The target is Mediator of RNA polymerase II transcription subunit 31 from Eremothecium gossypii.

Target sequence: MSAKSSEPPFEPSSEGEQLPSRFEVELEFVQSLANIPYVTFLLTQHQIWQDPRFKAYLKYLEYWCEPPYTQFIVYPNCLFVLKLLNSFLDKAVENEDGILEGAEDLPKVIQMQGGEWMNQMVERWRG

Starting nanobody, numbered sequentially along the chain: AVQLQASGGGFVQPGGSLRLSCAASGFTISTYGMGWFRQAPGKEREFVSAISRSGGSTYYADSVKGRFTISRDNSKNTVYLQMNSLRAEDTATYYCARLVLYRLSDGGIGQFPEVWGQGTQVTVSS

Here is the predicted structure of the unmutated complex.
């Protein structure tokens, strides 16, 4: 049973340690997805985005899209980017020539403009 | 460490030819798409050409179609760009990259660079 990884964390630990709680770590990471240059860097790391643990982690982080966790999000574009990444990771399948099929528009958005163009796309789809 | 090393740049007169090479180390190119990009001073890096992992599909920017040919030699772990009929506007630093190739929703092909090589300078002038 893997209760730690499958359940949203409750309040941060009160042990008084310098170490951030699971809640704080996950909040910081999910909001880092609003940093388009950082997301672009992650997508260039073949080892990371092919890792099933990373894929599972990104899907797990979708709990920030639901109350009460949404109220802690300062950069709401991060949730939009999270959904796009998870859609890409769920649907992309390599054909016999190594071309990813079913990957929707996310790679095209990143390729055409990098971070600036991704920001423009997020603003248009924010609502 | 995964690395790409581009070479073969130089000075050439308009109408001339050059062949660029991109040697890979730390991985085997046979399972990856590969490509070339270029960047002129003051401009953004732009796509030039890509080749699928089998070599069965090649792609070119409109500005270089008919003049440039991408190829691969998996036994030498190397990708090539044959550049013919060079023009002044081809002057740039050329970079090779390991690519993820993907199908666009309109049926076209997109490229997403995973790893960049160091560049090689191509200068076309009289």
């Amino acid at each position: 049973m893997s209760a730690k990884s499958s359940e949203p964390p409750f309040e941060p630990s009160s042990e008084g340690e310098q170490l951030p709680s699971r809640f704080e770590v996950e909040l910081e990471f999910v909001q880092s997805l609003a940093n388009i240059p950082y997301v672009t860097f992650l997508l260039t790391q073949h080892q990371i985005w092919q890792d099933p643990r990373f894929k599972a982690y990104l899907k797990y982080l979708e709990y920030w899209c639901e109350p009460p966790y949404t109220q802690f999000i300062v950069y709401p574009n991060c949730l939009f980017v999270l959904k796009l990444l998870n859609s890409f990771l769920d649907k992309a399948v390599e054909n016999e020539d190594g071309i990813l099929e079913g990957a929707e528009d996310l790679p095209k958005v990143i390729q055409m403009q990098g971070g600036e163009w991704m920001n423009q796309m997020v603003e248009r789809w924010r609502g | 460490a995964v690395q790409l090393q581009a070479s073969g740049g130089g000075f050439v007169q308009p109408g001339g030819s050059l062949r660029l090479s991109c040697a890979a180390s730390g991985f085997t190119i046979s399972t990856y798409g590969m490509g070339w990009f270029r960047q002129a001073p003051g401009k953004e890096r732009e796509f030039v050409s890509a080749i699928s992992r089998s070599g069965g599909s090649t792609y070119y920017a409109d500005s270089v179609k008919g003049r440039f040919t991408i190829s691969r030699d998996n036994s030498k772990n190397t990708v090539y760009l044959q550049m013919n009929s060079l023009r002044a506007e081809d002057t740039a630093t050329y970079y090779c990259a390991r690519l993820v190739l993907y199908r666009l929703s309109d049926g076209g092909i997109g490229q997403f660079p995973e790893v960049w090589g160091q560049g090689t300078q191509v200068t076309v002038s009289s």

Nothing here is measured: structures and binding effects alike are computational predictions.

## Candidate 1: E114A

Glu114 in the binder's CDR3 becomes alanine. Its original contacts are unknown because the starting design cannot be placed reliably. Compared with that design, E114A is predicted to bind better and becomes the incumbent, the design to beat.

Ala114 rests against target Thr44. A methyl group probably suits this spot better than a carboxylate, which is costly to take out of water.

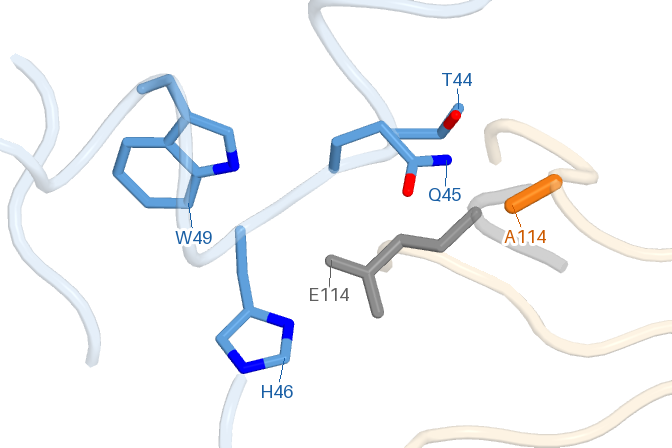
E114A near target Thr44, Gln45, His46 and Trp49, with the old side chain gray, the new one orange and target residues blue. Dashes in these pictures mark polar contacts in a single prediction; some don't hold up in repeat predictions, and the text doesn't count them.

## Candidate 2: R103Y

Tyrosine replaces CDR3 Arg103, which forms a salt bridge with target Glu101 and a backbone hydrogen bond with target Leu100. This substitution worsens predicted binding greatly, so Arg103 stays.

No dependable pose emerges. Tyrosine could make the same backbone bond but cannot supply the positive charge, making the salt bridge a likely missing ingredient.

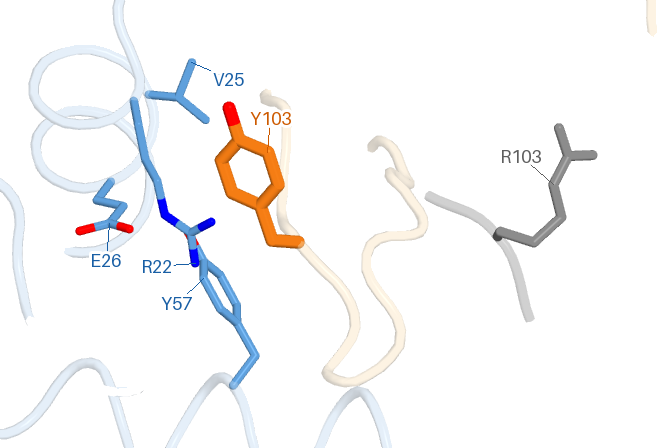
R103Y, with the old binder overlaid on the new pose, near target Arg22, Val25, Glu26 and Tyr57.

## Candidate 3: S52R

CDR2 Ser52, hydrogen-bonded to target Asp97, becomes arginine. Relative to the incumbent, S52R makes the modelled interaction weaker and is dropped.

Arg52 forms a salt bridge with Asp97 and contacts target Ile99, but the binder moves, losing hydrogen bonds from its Ser54 and Ser105 to target Asp97 and Asp105. Accommodating the long side chain may cost more than the charge pair returns.

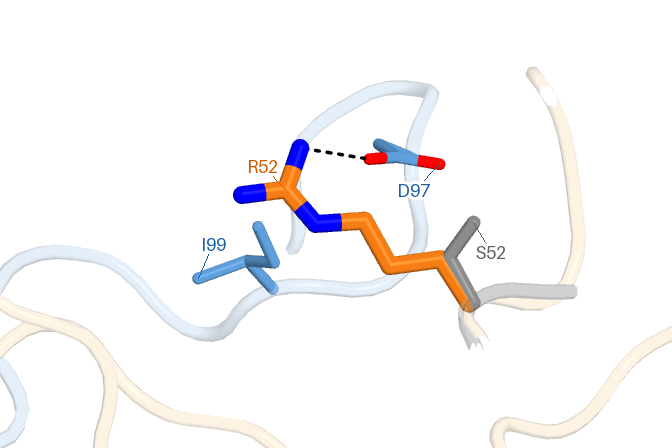
S52R beside target Asp97 and Ile99, with the old binder overlaid on the new pose.

## Candidate 4: Y32E/F112Y

CDR1 Tyr32, which leans on target His46, becomes glutamate. CDR3 Phe112, nestled among target Thr40, Leu43, Thr44, Pro107 and Gln111, becomes tyrosine. What the pair does to predicted binding is reduce it, and the incumbent stands.

The resulting pose is uncertain. Burying a hydroxyl at 112 or adding charge at 32 could each be responsible.

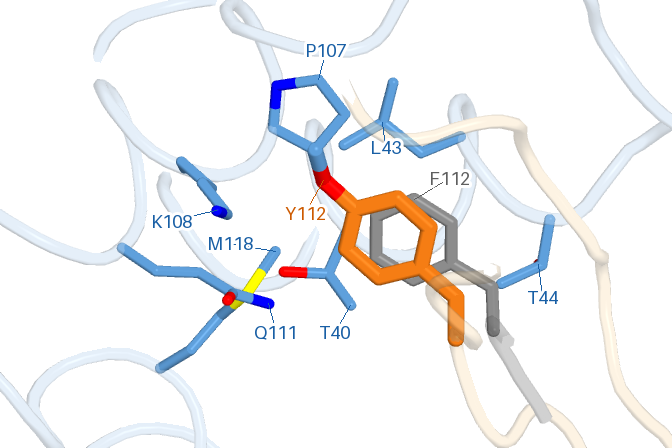
F112Y among target residues including Thr40, Leu43, Thr44 and Pro107.

## Candidate 5: R53N/L101F

Asparagine replaces CDR2 Arg53, which forms a salt bridge with target Glu94 and contacts target residues 96–98. Phenylalanine replaces CDR3 Leu101, whose backbone pairs with that of target Leu100. The computed effect on binding is negative, so neither is kept.

This candidate cannot be positioned with confidence. Losing the salt bridge is a plausible cause, but so is crowding by the new ring.

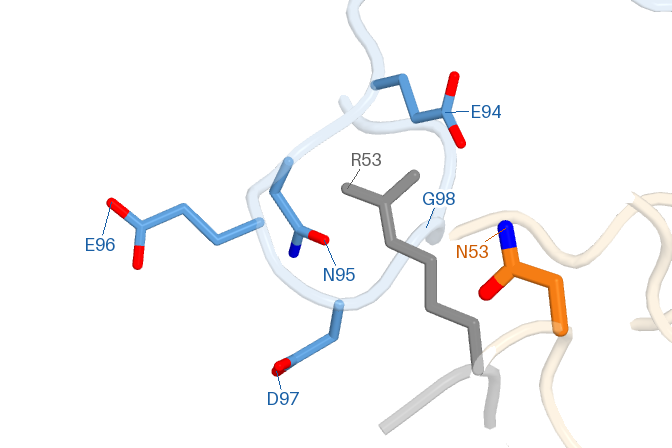
R53N beside the target stretch from Glu94 to Gly98.

## Candidate 6: Y32N/V100S

Binder Tyr32, against target His46, becomes asparagine, while CDR3 Val100, against target Thr44 and Leu100, becomes serine. Set against the incumbent, predicted binding is judged about equivalent, and the pair is not adopted.

Asn32 and Ser100 hydrogen-bond to the backbones of target Thr44 and Leu43, respectively. These bonds may offset the lost packing.

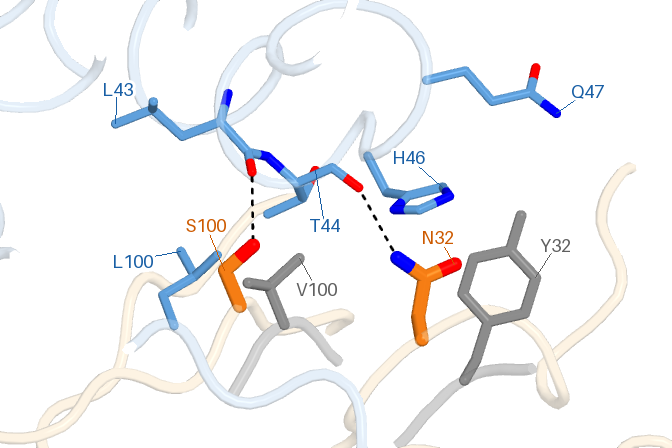
Y32N/V100S with target Leu43, Thr44, His46, Gln47 and Leu100.

## Candidate 7: Y102N

CDR3 Tyr102 lies against target Leu100 and Pro107. Consider replacing it with asparagine: predicted binding falls sharply, and Tyr102 is retained.

There is no trustworthy new pose. A short polar amide probably cannot cover these nonpolar residues as an aromatic ring does.

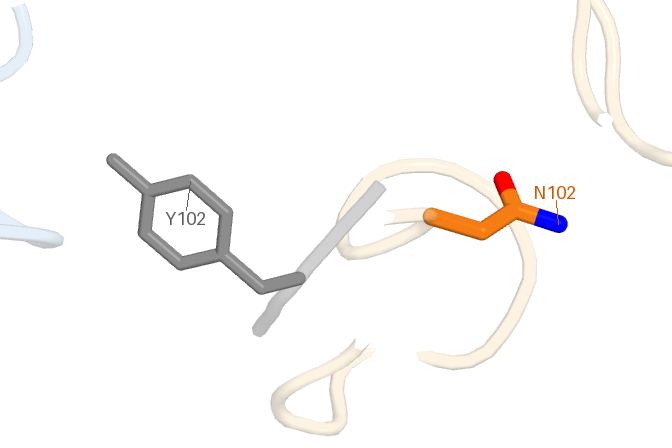
Y102N, with the old binder overlaid on the new pose and no target residue close enough to draw.

## Candidate 8: Q111A/P113T

In CDR3, Gln111, which has no consistent target partner, becomes alanine, and Pro113, which grazes target Thr44, becomes threonine. The pair makes the predicted interaction much stronger and joins E114A in the new incumbent.

Ala111 only brushes target Gln111, and Thr113 only brushes target Thr40 and Thr44. The pose shifts, however, and binder Ala114 trades target Thr44 for Phe41. Removing proline's backbone constraint may let the loop settle better, though this candidate alone cannot apportion credit.

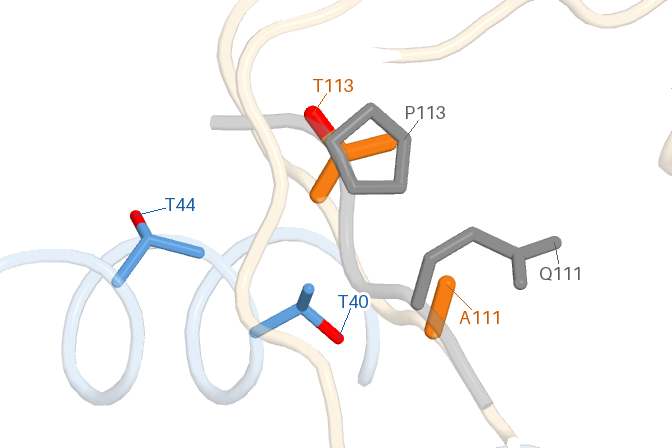
Q111A/P113T with target Thr40 and Thr44.

## Candidate 9: G33S

CDR1 Gly33, with no lasting target contact, becomes serine. This does essentially nothing to predicted binding, so glycine stays.

Ser33 finds no regular partner either, and small gains and losses elsewhere appear to cancel.

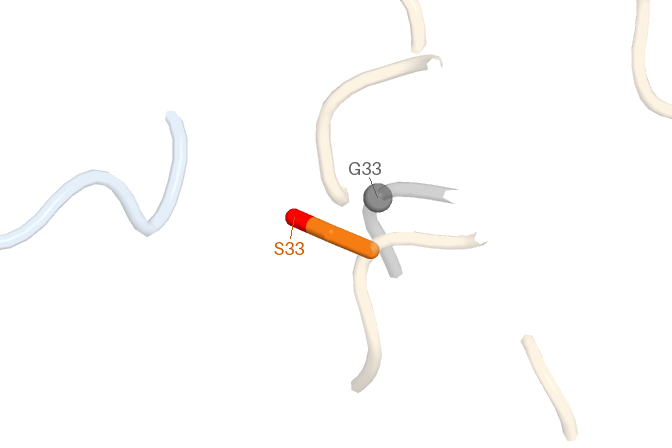
G33S, with no target residue near enough to draw.

## Candidate 10: A111Q

Binder Ala111, in glancing contact with target Gln111, reverts to glutamine. The predicted effect is about neutral, and the incumbent keeps alanine.

In a shifted pose, the glutamine skims target Val122 and Glu123. Because undoing Q111A costs little, P113T probably supplies most of the earlier gain.

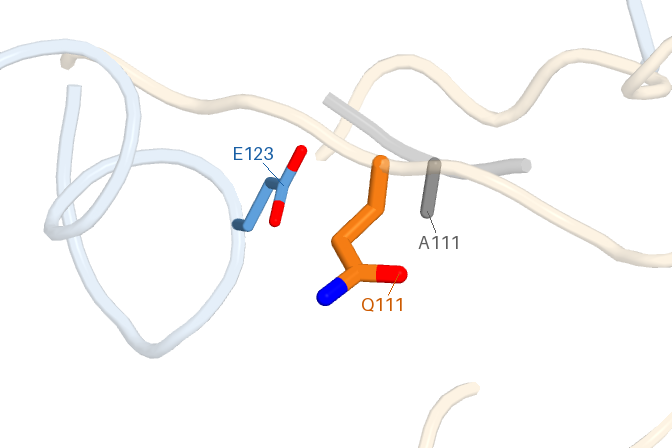
A111Q near target Glu123.

## Candidate 11: L104Y/T113P

CDR3 Leu104, resting on target Asp105, becomes tyrosine, while Thr113, lightly touching target Thr40 and Thr44, reverts to proline. Against the incumbent, computed binding is judged far worse, and both are discarded.

Tyr104 contacts target Asp105, Lys108 and Glu123, while Pro113 meets a different patch, target Trp117, Met118 and Met121. Binder Tyr102 loses its packing against target Leu100. This fits proline being unfavorable at 113, although the tyrosine may contribute.

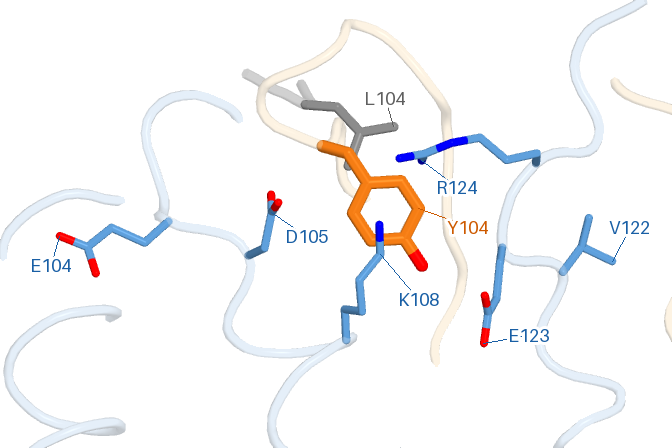
L104Y with target residues including Asp105, Lys108 and Glu123.

## Candidate 12: I29L

CDR1 Ile29 makes no persistent target contact. Swapping it for leucine tends to leave predicted binding alone, so isoleucine stays.

Leu29 likewise lacks a partner. The pose shifts and several CDR2 hydrogen bonds disappear, so the contacts do not readily explain the tie.

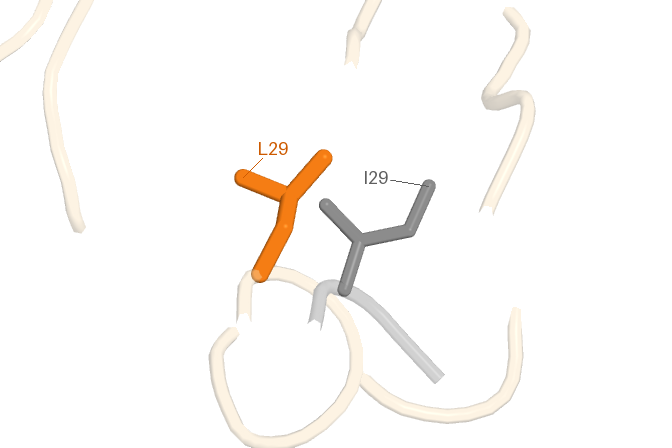
I29L, with no target residue within drawing distance.

## Candidate 13: L104K

Binder Leu104, lying against target Asp105, becomes lysine. Relative to the incumbent, L104K makes the predicted interaction slightly stronger and is carried forward.

Lys104 only grazes target Glu104 and Asp105, without a salt bridge. Loose attraction to this acidic pair may explain the small gain.

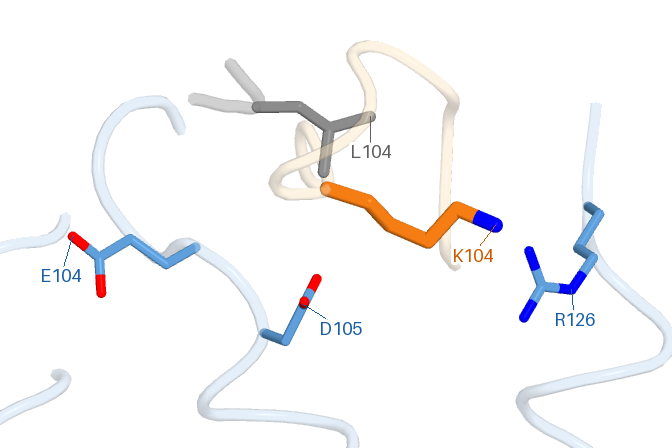
L104K near target Glu104, Asp105 and Arg126.

## Candidate 14: I109T

CDR3 Ile109, which contacts target Ile99 in the incumbent, becomes threonine. What I109T does to predicted binding is reduce it severely, so Ile109 remains.

Thr109 holds no stable contact, and binder Tyr102 again loses target Leu100. The smaller, more polar side chain probably gives up hydrophobic packing that helps position the loop.

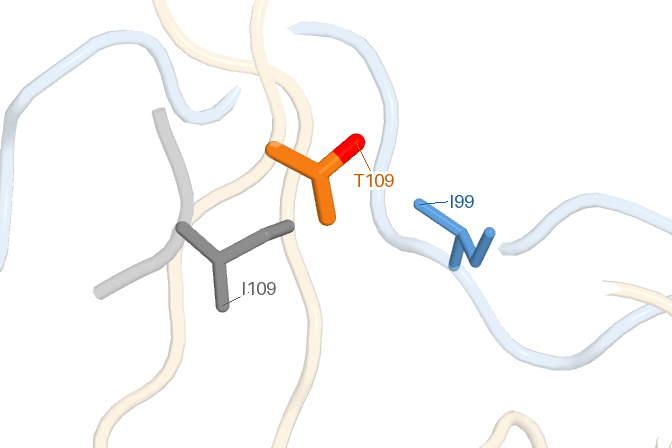
I109T beside target Ile99.

## The resulting design

The best design carries L104K/Q111A/P113T/E114A. It is predicted to bind far better than the start, with moderate confidence in the modelled interface.

Final sequence: AVQLQASGGGFVQPGGSLRLSCAASGFTISTYGMGWFRQAPGKEREFVSAISRSGGSTYYADSVKGRFTISRDNSKNTVYLQMNSLRAEDTATYYCARLVLYRKSDGGIGAFTAVWGQGTQVTVSS

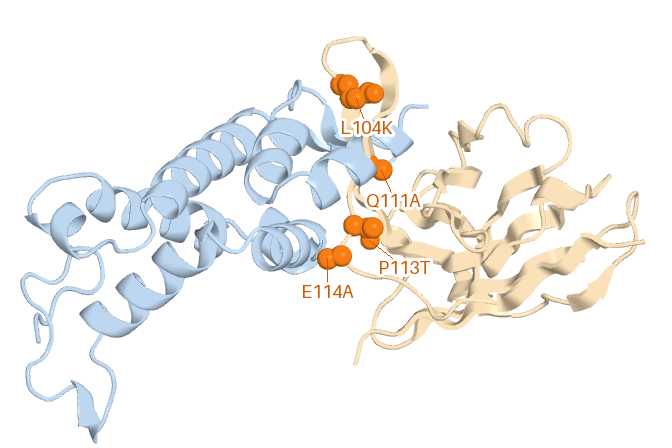
The final complex, with the target pale blue, the binder pale orange and side chains that differ from the start as orange spheres.

The predictions favor a binder whose CDR3 pairs its backbone, at 101 and 103, with target Leu100. Around that anchor, they prefer aromatic Tyr102 and hydrophobic Ile109 against target Leu100, Pro107 and Ile99, and positive Arg103 opposite target Glu101. Lysine at binder position 104 adds a little.

Beside target Thr40 to Thr44, they favor small, uncharged Ala114 and threonine over proline at 113. Binder Phe112 also packs here, while Arg53 pairs with target Glu94, though neither is tested alone. Target Asp97 accepts hydrogen bonds from CDR2 serines 52, 54 and 57.

The changes to avoid, on these predictions, are a bulky arginine at binder position 52, small polar residues at 102 or 109, loss of the positive charge at 103, glutamate at 114 and probably proline at 113.